# A nanobody against a pentapeptide repeat protein

The target is a pentapeptide repeat-containing protein from Nonomuraea, possibly just one domain of it.

Target sequence: MFGTTTFIDVAFIEATFNSGTTFGWATFTGFAFFDGAAFSGDAGFEGATGLEGAKLHDVRIAPAEVERRWPAAWREEPSVDGWRTLRLAAEPSGGPEDSGG

Starting nanobody, numbered sequentially rather than by an antibody scheme: QVQLVESGGGLAQAGGSLRLSCAASGRTLSDYSVAWFRQPPGKEREFVAAGSASGRFTYYADSVKGRFTISRDNAKNTVYLQMNSLKPEDTAVYYCAASHKSYSGYYGGFGYWGQGTQVTVSS

Backbone model:
Amino acid sequence: MFGTTTFIDVAFIEATFNSGTTFGWATFTGFAFFDGAAFSGDAGFEGATGLEGAKLHDVRIAPAEVERRWPAAWREEPSVDGWRTLRLAAEPSGGPEDSGG
Amino acid sequence: QVQLVESGGGLAQAGGSLRLSCAASGRTLSDYSVAWFRQPPGKEREFVAAGSASGRFTYYADSVKGRFTISRDNAKNTVYLQMNSLKPEDTAVYYCAASHKSYSGYYGGFGYWGQGTQVTVSS
Repeated sequence: MFGTTTFIDVAFIEATFNSGTTFGWATFTGFAFFDGAAFSGDAGFEGATGLEGAKLHDVRIAPAEVERRWPAAWREEPSVDGWRTLRLAAEPSGGPEDSGG
Repeated sequence: QVQLVESGGGLAQAGGSLRLSCAASGRTLSDYSVAWFRQPPGKEREFVAAGSASGRFTYYADSVKGRFTISRDNAKNTVYLQMNSLKPEDTAVYYCAASHKSYSGYYGGFGYWGQGTQVTVSS
């Protein structure tokens, strides 16, 4: 059990994560919107909690040889042209949830 | 850095309408998501609505779905909250907040906030 940062109601809508972005050991409460976000570099969510209800519509993951660790609640899937996307692990293969609160 | 100023608050009757504006200066809102929050008397601040920079994604708290509409006019550098079918429970100070869509090396959230505008809905 290690130190944590707590986020309440975060929005990374259409955000671009270009490098060294980590949410390791963070606790997310309230909403967590990632719709349209793009991950170009490393991404770390090791130990992160509270992301089972995150909005992940149209998340884009660039094809790159970088380290990415997603929460167990998310799964990375192929998309188009070598890009990848994210889904909630509990969802069937398909689209992300619609936008909206 | 972006500065935000809310306006359009005031007194309304239950069932009435108000339109709030969130005018930005210093930076264009074309690269920002904007959200509305409110703080009812004696309660913690709560989420109301949000819209993405592109307009592709909108979000509403369950308590306001179907009654409130967020919109933006980038030419006027302004985001609006149209509030219809107002209820006394909508009484609060309303804040707009902005989040730049490019993030690097930090934990994000809404980092820029207006000073708030009071909305009072009488029964």

Every structure and every effect on binding described here is a computed prediction, not a measurement.

## Where CDR2 and CDR3 meet the target

Problem: Does S99A, in CDR3, weaken the predicted interaction?

Solution: No, it is essentially unaffected. The binder's Ser99 only grazes target Ala11, and alanine makes no lasting contact, so the hydroxyl seems to contribute little. The starting design remains the baseline.

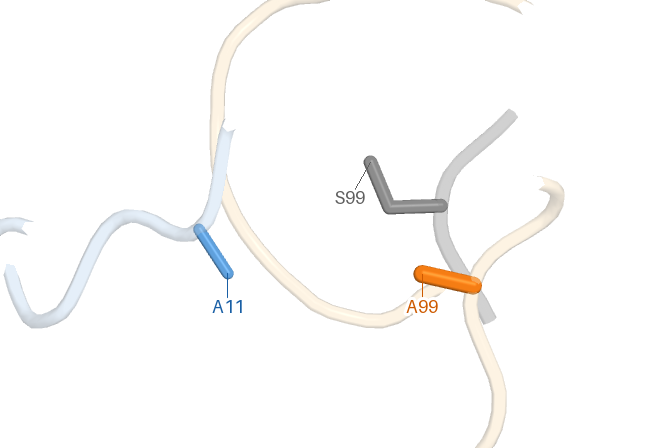
S99A beside target Ala11, with the old side chain gray, the new one orange and target residues blue. Here and below, any dashes link polar atoms that lie close in one sampled model; a bond that most other predictions lack is treated as absent in the text.

Problem: How is predicted binding affected by F57T, in CDR2?

Solution: Very negatively, so the baseline stands. The binder's Phe57 lies against target Ile13, Glu14, Asp35, Gly36 and His57. With threonine, the nanobody cannot be placed reliably. A short, branched side chain probably cannot cover what the ring covers.

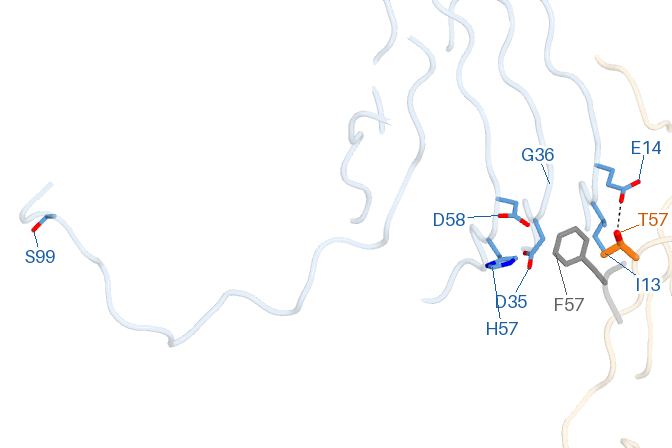
F57T with target Ile13, Glu14, Asp35, Gly36 and His57.

Problem: True or false: G108L, in CDR3, makes the nanobody a weaker binder in the prediction.

Solution: True, it becomes weaker, and we discard it. Gly108 merely brushes target Phe7, Val10 and Phe12. Leucine might seem suited to such oily neighbors, yet it leaves the binding pose uncertain. Perhaps the loop needs glycine's small size or backbone freedom.

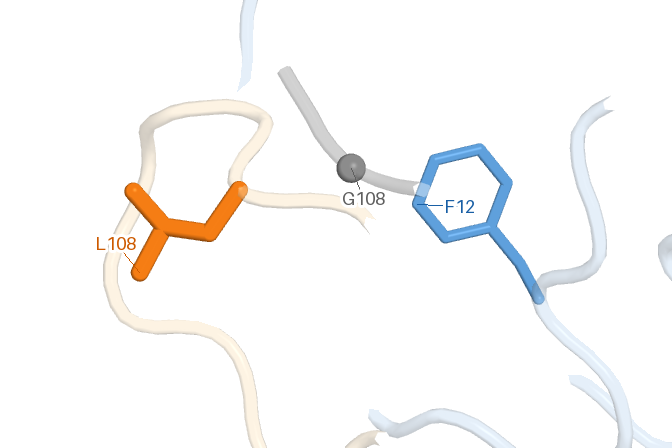
G108L near target Phe12.

## The surfaces around target Phe7 and Glu14

Problem: Does F57Y/G109E, spanning CDR2 and CDR3, weaken the predicted interaction?

Solution: No, it tightens, and this becomes the baseline. Tyr57 keeps most of phenylalanine's packing, loses target His57, and hydrogen-bonds to target Asp58, as its added hydroxyl allows. Where Gly109 hardly reached target Phe12, Glu109 rests on Phe7 and hydrogen-bonds to the Ile8 backbone. The binder's Tyr103 also picks up target Phe23. This step cannot divide the credit between the mutations.

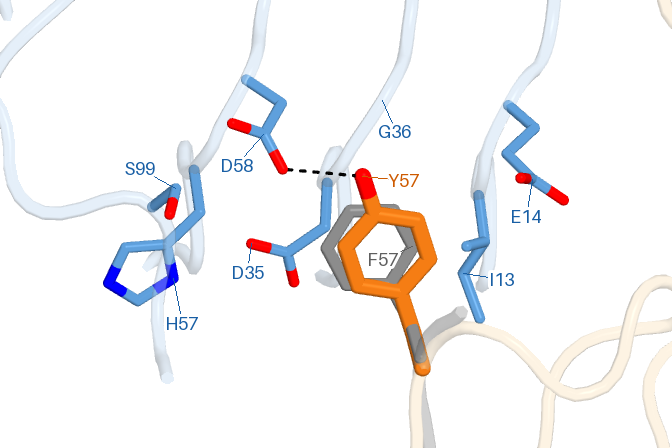
F57Y with target Ile13, Glu14, Asp35, Gly36, His57 and Asp58.

Problem: How is modelled binding affected by Y107R, in CDR3?

Solution: Positively, and we carry it forward. Tyr107 only skims target Phe12, whereas Arg107 packs against target Phe7. Arginine's long chain and flat, charged tip suit an aromatic face, which may explain the gain.

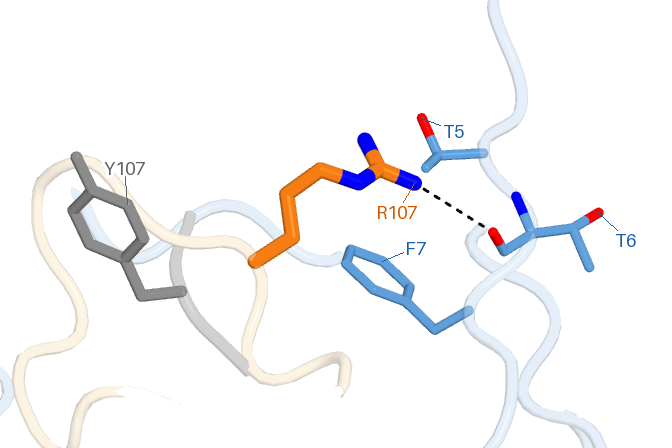
Y107R beside target Thr5, Thr6 and Phe7.

Problem: True or false: R56N, in CDR2, weakens predicted binding.

Solution: False; it barely shifts, and the baseline keeps arginine. Arg56 forms a salt bridge with target Glu14 here, and Asn56 hydrogen-bonds to the same residue. A neutral polar partner apparently serves about as well as a charged one.

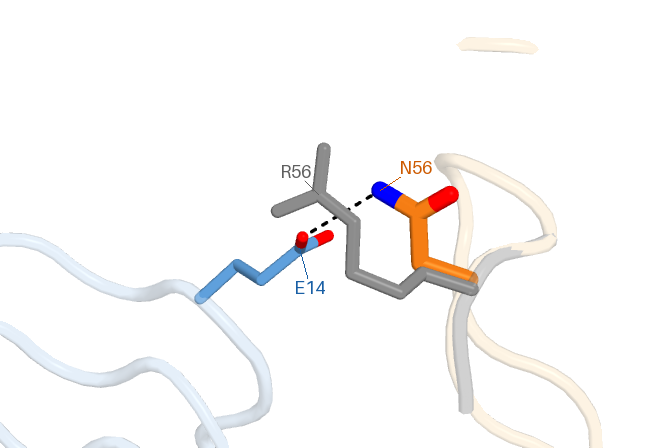
R56N beside target Glu14.

Problem: Does Y57G, in CDR2, weaken the computed interaction?

Solution: Yes, drastically, so Tyr57 stays. Glycine has nothing to lay against target Ile13, Glu14, Asp35 and Gly36, or to offer Asp58, and no dependable pose emerges. As with threonine, losing the ring is the likely cause.

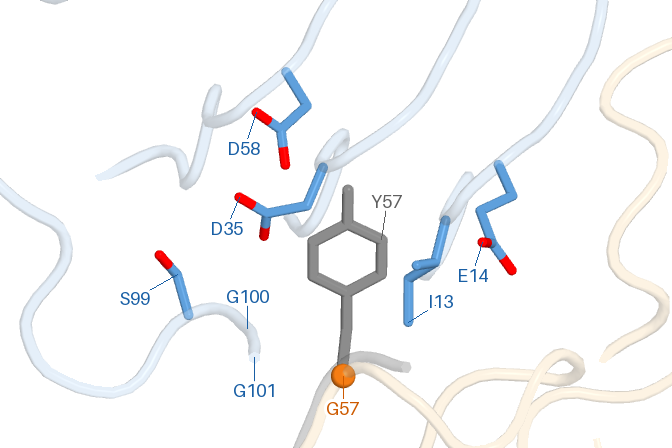
Y57G laid onto the earlier design's pose, with target Ile13, Glu14, Asp35 and Asp58.

## The Ala11 to Phe17 stretch and its neighbors

Problem: How is predicted binding affected by S99T/F110P, both in CDR3?

Solution: Very negatively, and we keep neither. Thr99 grazes target Ala11 just as serine does, but Pro110 loses phenylalanine's packing on target Ala11 and Phe31. The nanobody shifts, breaking the backbone hydrogen bond that Gly108 now makes with target Ala11 and the bond from Glu109 to target Ile8. Proline, which removes the aromatic ring and constrains the backbone, is the likelier culprit, though it is not tested alone.

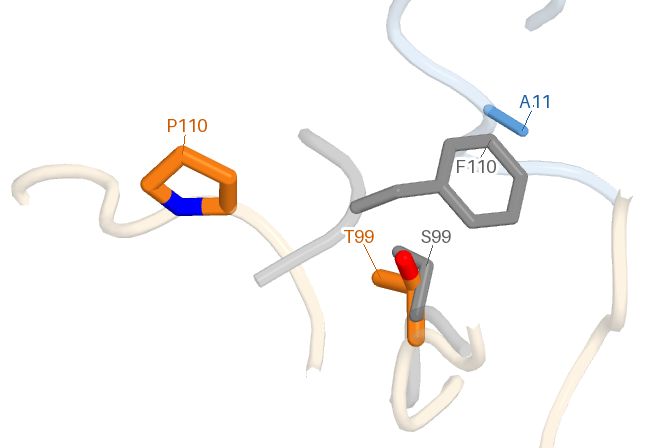
S99T/F110P near target Ala11, with the old binder laid onto the new pose.

Problem: True or false: T58Y/Y59R, in CDR2, weakens modelled binding.

Solution: True, it becomes much weaker, and the baseline holds. Thr58 has no lasting target contact, but Tyr59 packs against target Ile13, Phe33, Asp35 and Lys55 and hydrogen-bonds to Asp35. The variant has no trustworthy pose. Arginine may fit this partly hydrophobic patch poorly, although the added bulk at 58 could also be responsible.

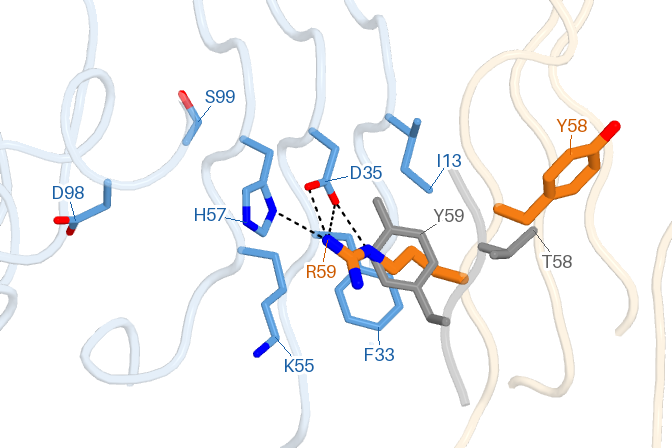
T58Y/Y59R with target Ile13, Phe33, Asp35 and Lys55.

Problem: Does Y57D, in CDR2, weaken the predicted interaction?

Solution: Yes, severely, and we drop it. Tyrosine's packing and its bond to target Asp58 give way to an uncertain pose. Aspartate lacks the ring and would bring negative charge near target Glu14, Asp35 and Asp58, so repulsion may compound the lost packing.

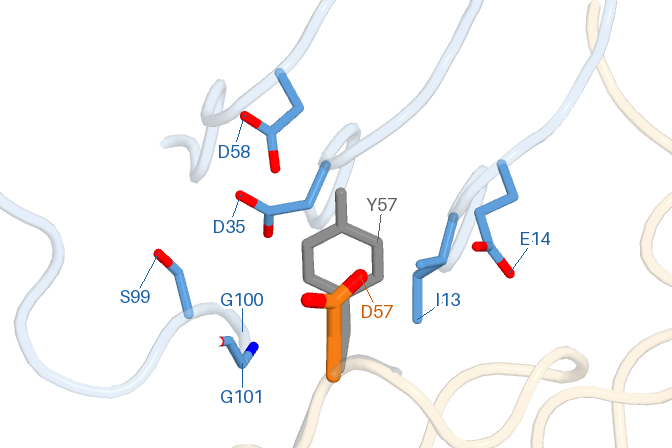
Y57D laid onto the earlier design's pose, with target Ile13, Glu14, Asp35 and Asp58.

Problem: How is computed binding affected by Y103T, in CDR3?

Solution: Positively, giving a new baseline. By this step, Tyr103 makes only glancing contact with target Phe12, Thr16 and Phe17. Thr103 packs against both phenylalanines and hydrogen-bonds to the Thr16 backbone. Its compact pairing of methyl and hydroxyl seems to fit better than a large ring.

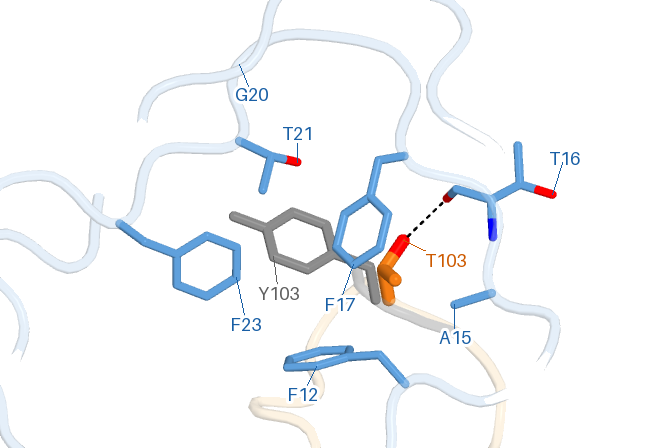
Y103T with target Phe12, Ala15, Thr16 and Phe17.

## The CDR2 face and the CDR3 backbone

Problem: True or false: Y57R/G108V, spanning CDR2 and CDR3, weakens predicted binding.

Solution: True, it becomes far weaker, so the baseline stands. The mutations replace both the ring against target Ile13 and the glycine whose backbone bonds to target Ala11. No reliable pose remains, and this step cannot tell us how much each contributes.

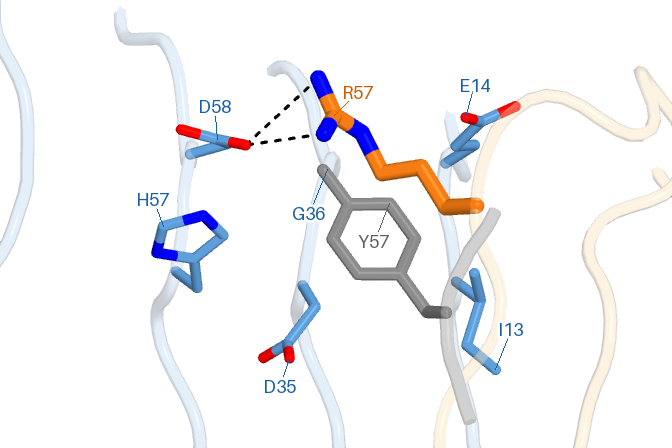
Y57R with target Ile13, Glu14, Asp35, Gly36, His57 and Asp58.

Problem: Does G108S, in CDR3, weaken the modelled interaction?

Solution: Yes, sharply, and we keep glycine. Ser108 only brushes target Ala11 and Phe12, without the backbone hydrogen bond. The binder's Thr103 also loses its hold on target Thr16 and Phe17, and Arg107 loses a hydrogen bond to the target's Thr6 backbone. Since small serine and large leucine both hurt, glycine probably permits a close approach or loop shape that side chains disturb.

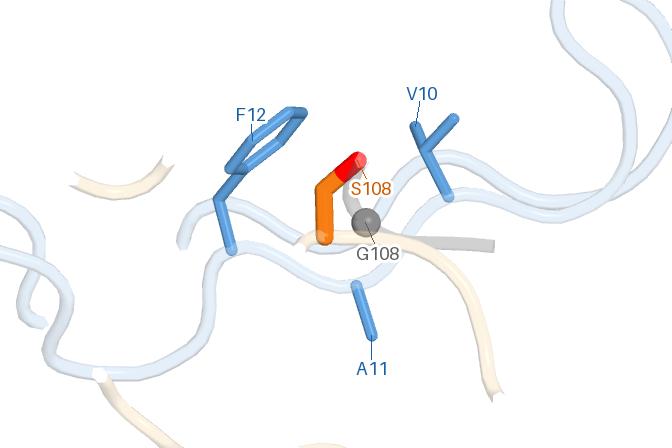
G108S beside target Val10, Ala11 and Phe12.

Problem: How is predicted binding affected by A50M/S54T, in CDR2?

Solution: Very negatively, and neither is retained. Ala50 scarcely reaches target Phe33, while Met50 packs against Ala11, Ile13, Phe31 and Phe33. Thr54 preserves serine's hydrogen bond to target Glu14 and adds packing there. These contacts do not explain the loss, and neither mutation is isolated. More contact need not mean a better design.

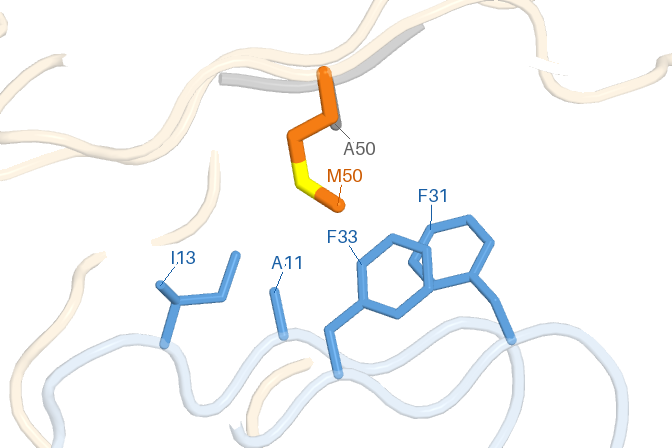
A50M with target Ala11, Ile13, Phe31 and Phe33.

Problem: True or false: Y57R alone, in CDR2, weakens computed binding.

Solution: True, it becomes much weaker, so Tyr57 stays. Arg57 forms salt bridges with target Glu14 and Asp58 and still packs on Ile13 and Asp35, but no longer on Gly36. Framework Phe37 gains target Asp9, while the binder's Tyr59 loses target Lys55, and Arg107 and Glu109 lose their bonds to the target backbone. Complementary charge apparently cannot replace an aromatic ring here.

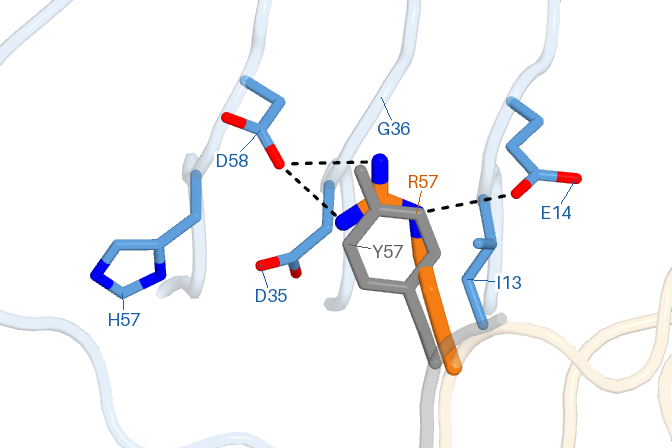
Y57R with target Ile13, Glu14, Asp35, Gly36, His57 and Asp58.

Problem: Does E109G, in CDR3, weaken the predicted interaction?

Solution: Yes, it does, and we keep glutamate. Restoring glycine trades the Phe7 packing and Ile8 backbone bond for faint contact with target Ile8, Asp9 and Val10. The binder's Arg107 also lets go of target Thr6 and Phe7, and Thr103 loses its bond to target Thr16. This isolates a contribution from Glu109 in the current baseline, perhaps through steadying the loop.

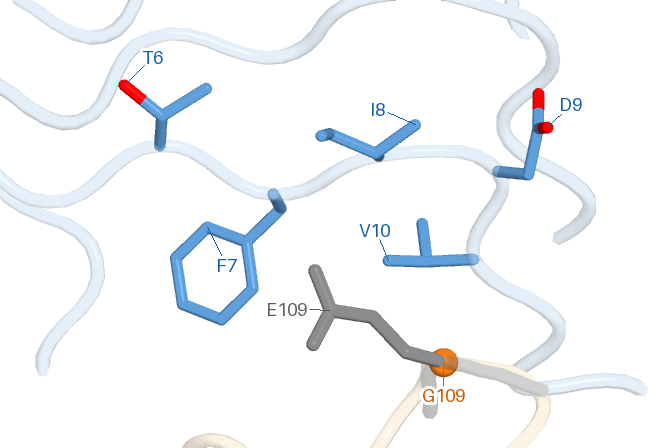
E109G beside target Thr6, Phe7, Ile8, Asp9 and Val10.

## The whole interface

The best design carries F57Y/Y103T/Y107R/G109E. It has a confidently modelled interface and is predicted to bind far better than the starting nanobody.

Final sequence: QVQLVESGGGLAQAGGSLRLSCAASGRTLSDYSVAWFRQPPGKEREFVAAGSASGRYTYYADSVKGRFTISRDNAKNTVYLQMNSLKPEDTAVYYCAASHKSTSGYRGEFGYWGQGTQVTVSS

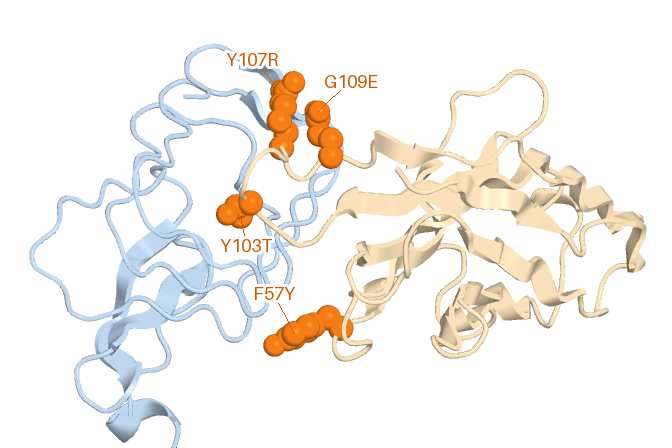
The final complex, with the target pale blue, the binder pale orange and the side chains that differ from the start as orange spheres.

In CDR2, the predictions favor an aromatic ring at 57, covering target Ile13 and its neighbors, with tyrosine also reaching Asp58. They favor keeping Tyr59 against target Phe33 and Asp35, though the evidence comes from a paired change. Ser54 hydrogen-bonds to target Glu14, and position 56 accepts arginine or asparagine.

In CDR3, they favor compact threonine at 103 against target Phe12 and Phe17, and glycine at 108 for backbone pairing with Ala11. Long, charged Arg107 and Glu109 pack on target Phe7 while bonding to the backbone of its strand. Phe110 joins framework Phe37 and Phe47 around target Phe31.

The predictions argue against small or charged residues at 57, any of the side chains tried at 108, and glycine at 109. They also disfavor S99T/F110P, T58Y/Y59R and A50M/S54T as pairs. Overall, they favor aromatic packing from CDR2 and the framework, alongside a CDR3 that lies close enough to hydrogen-bond with the target's backbone.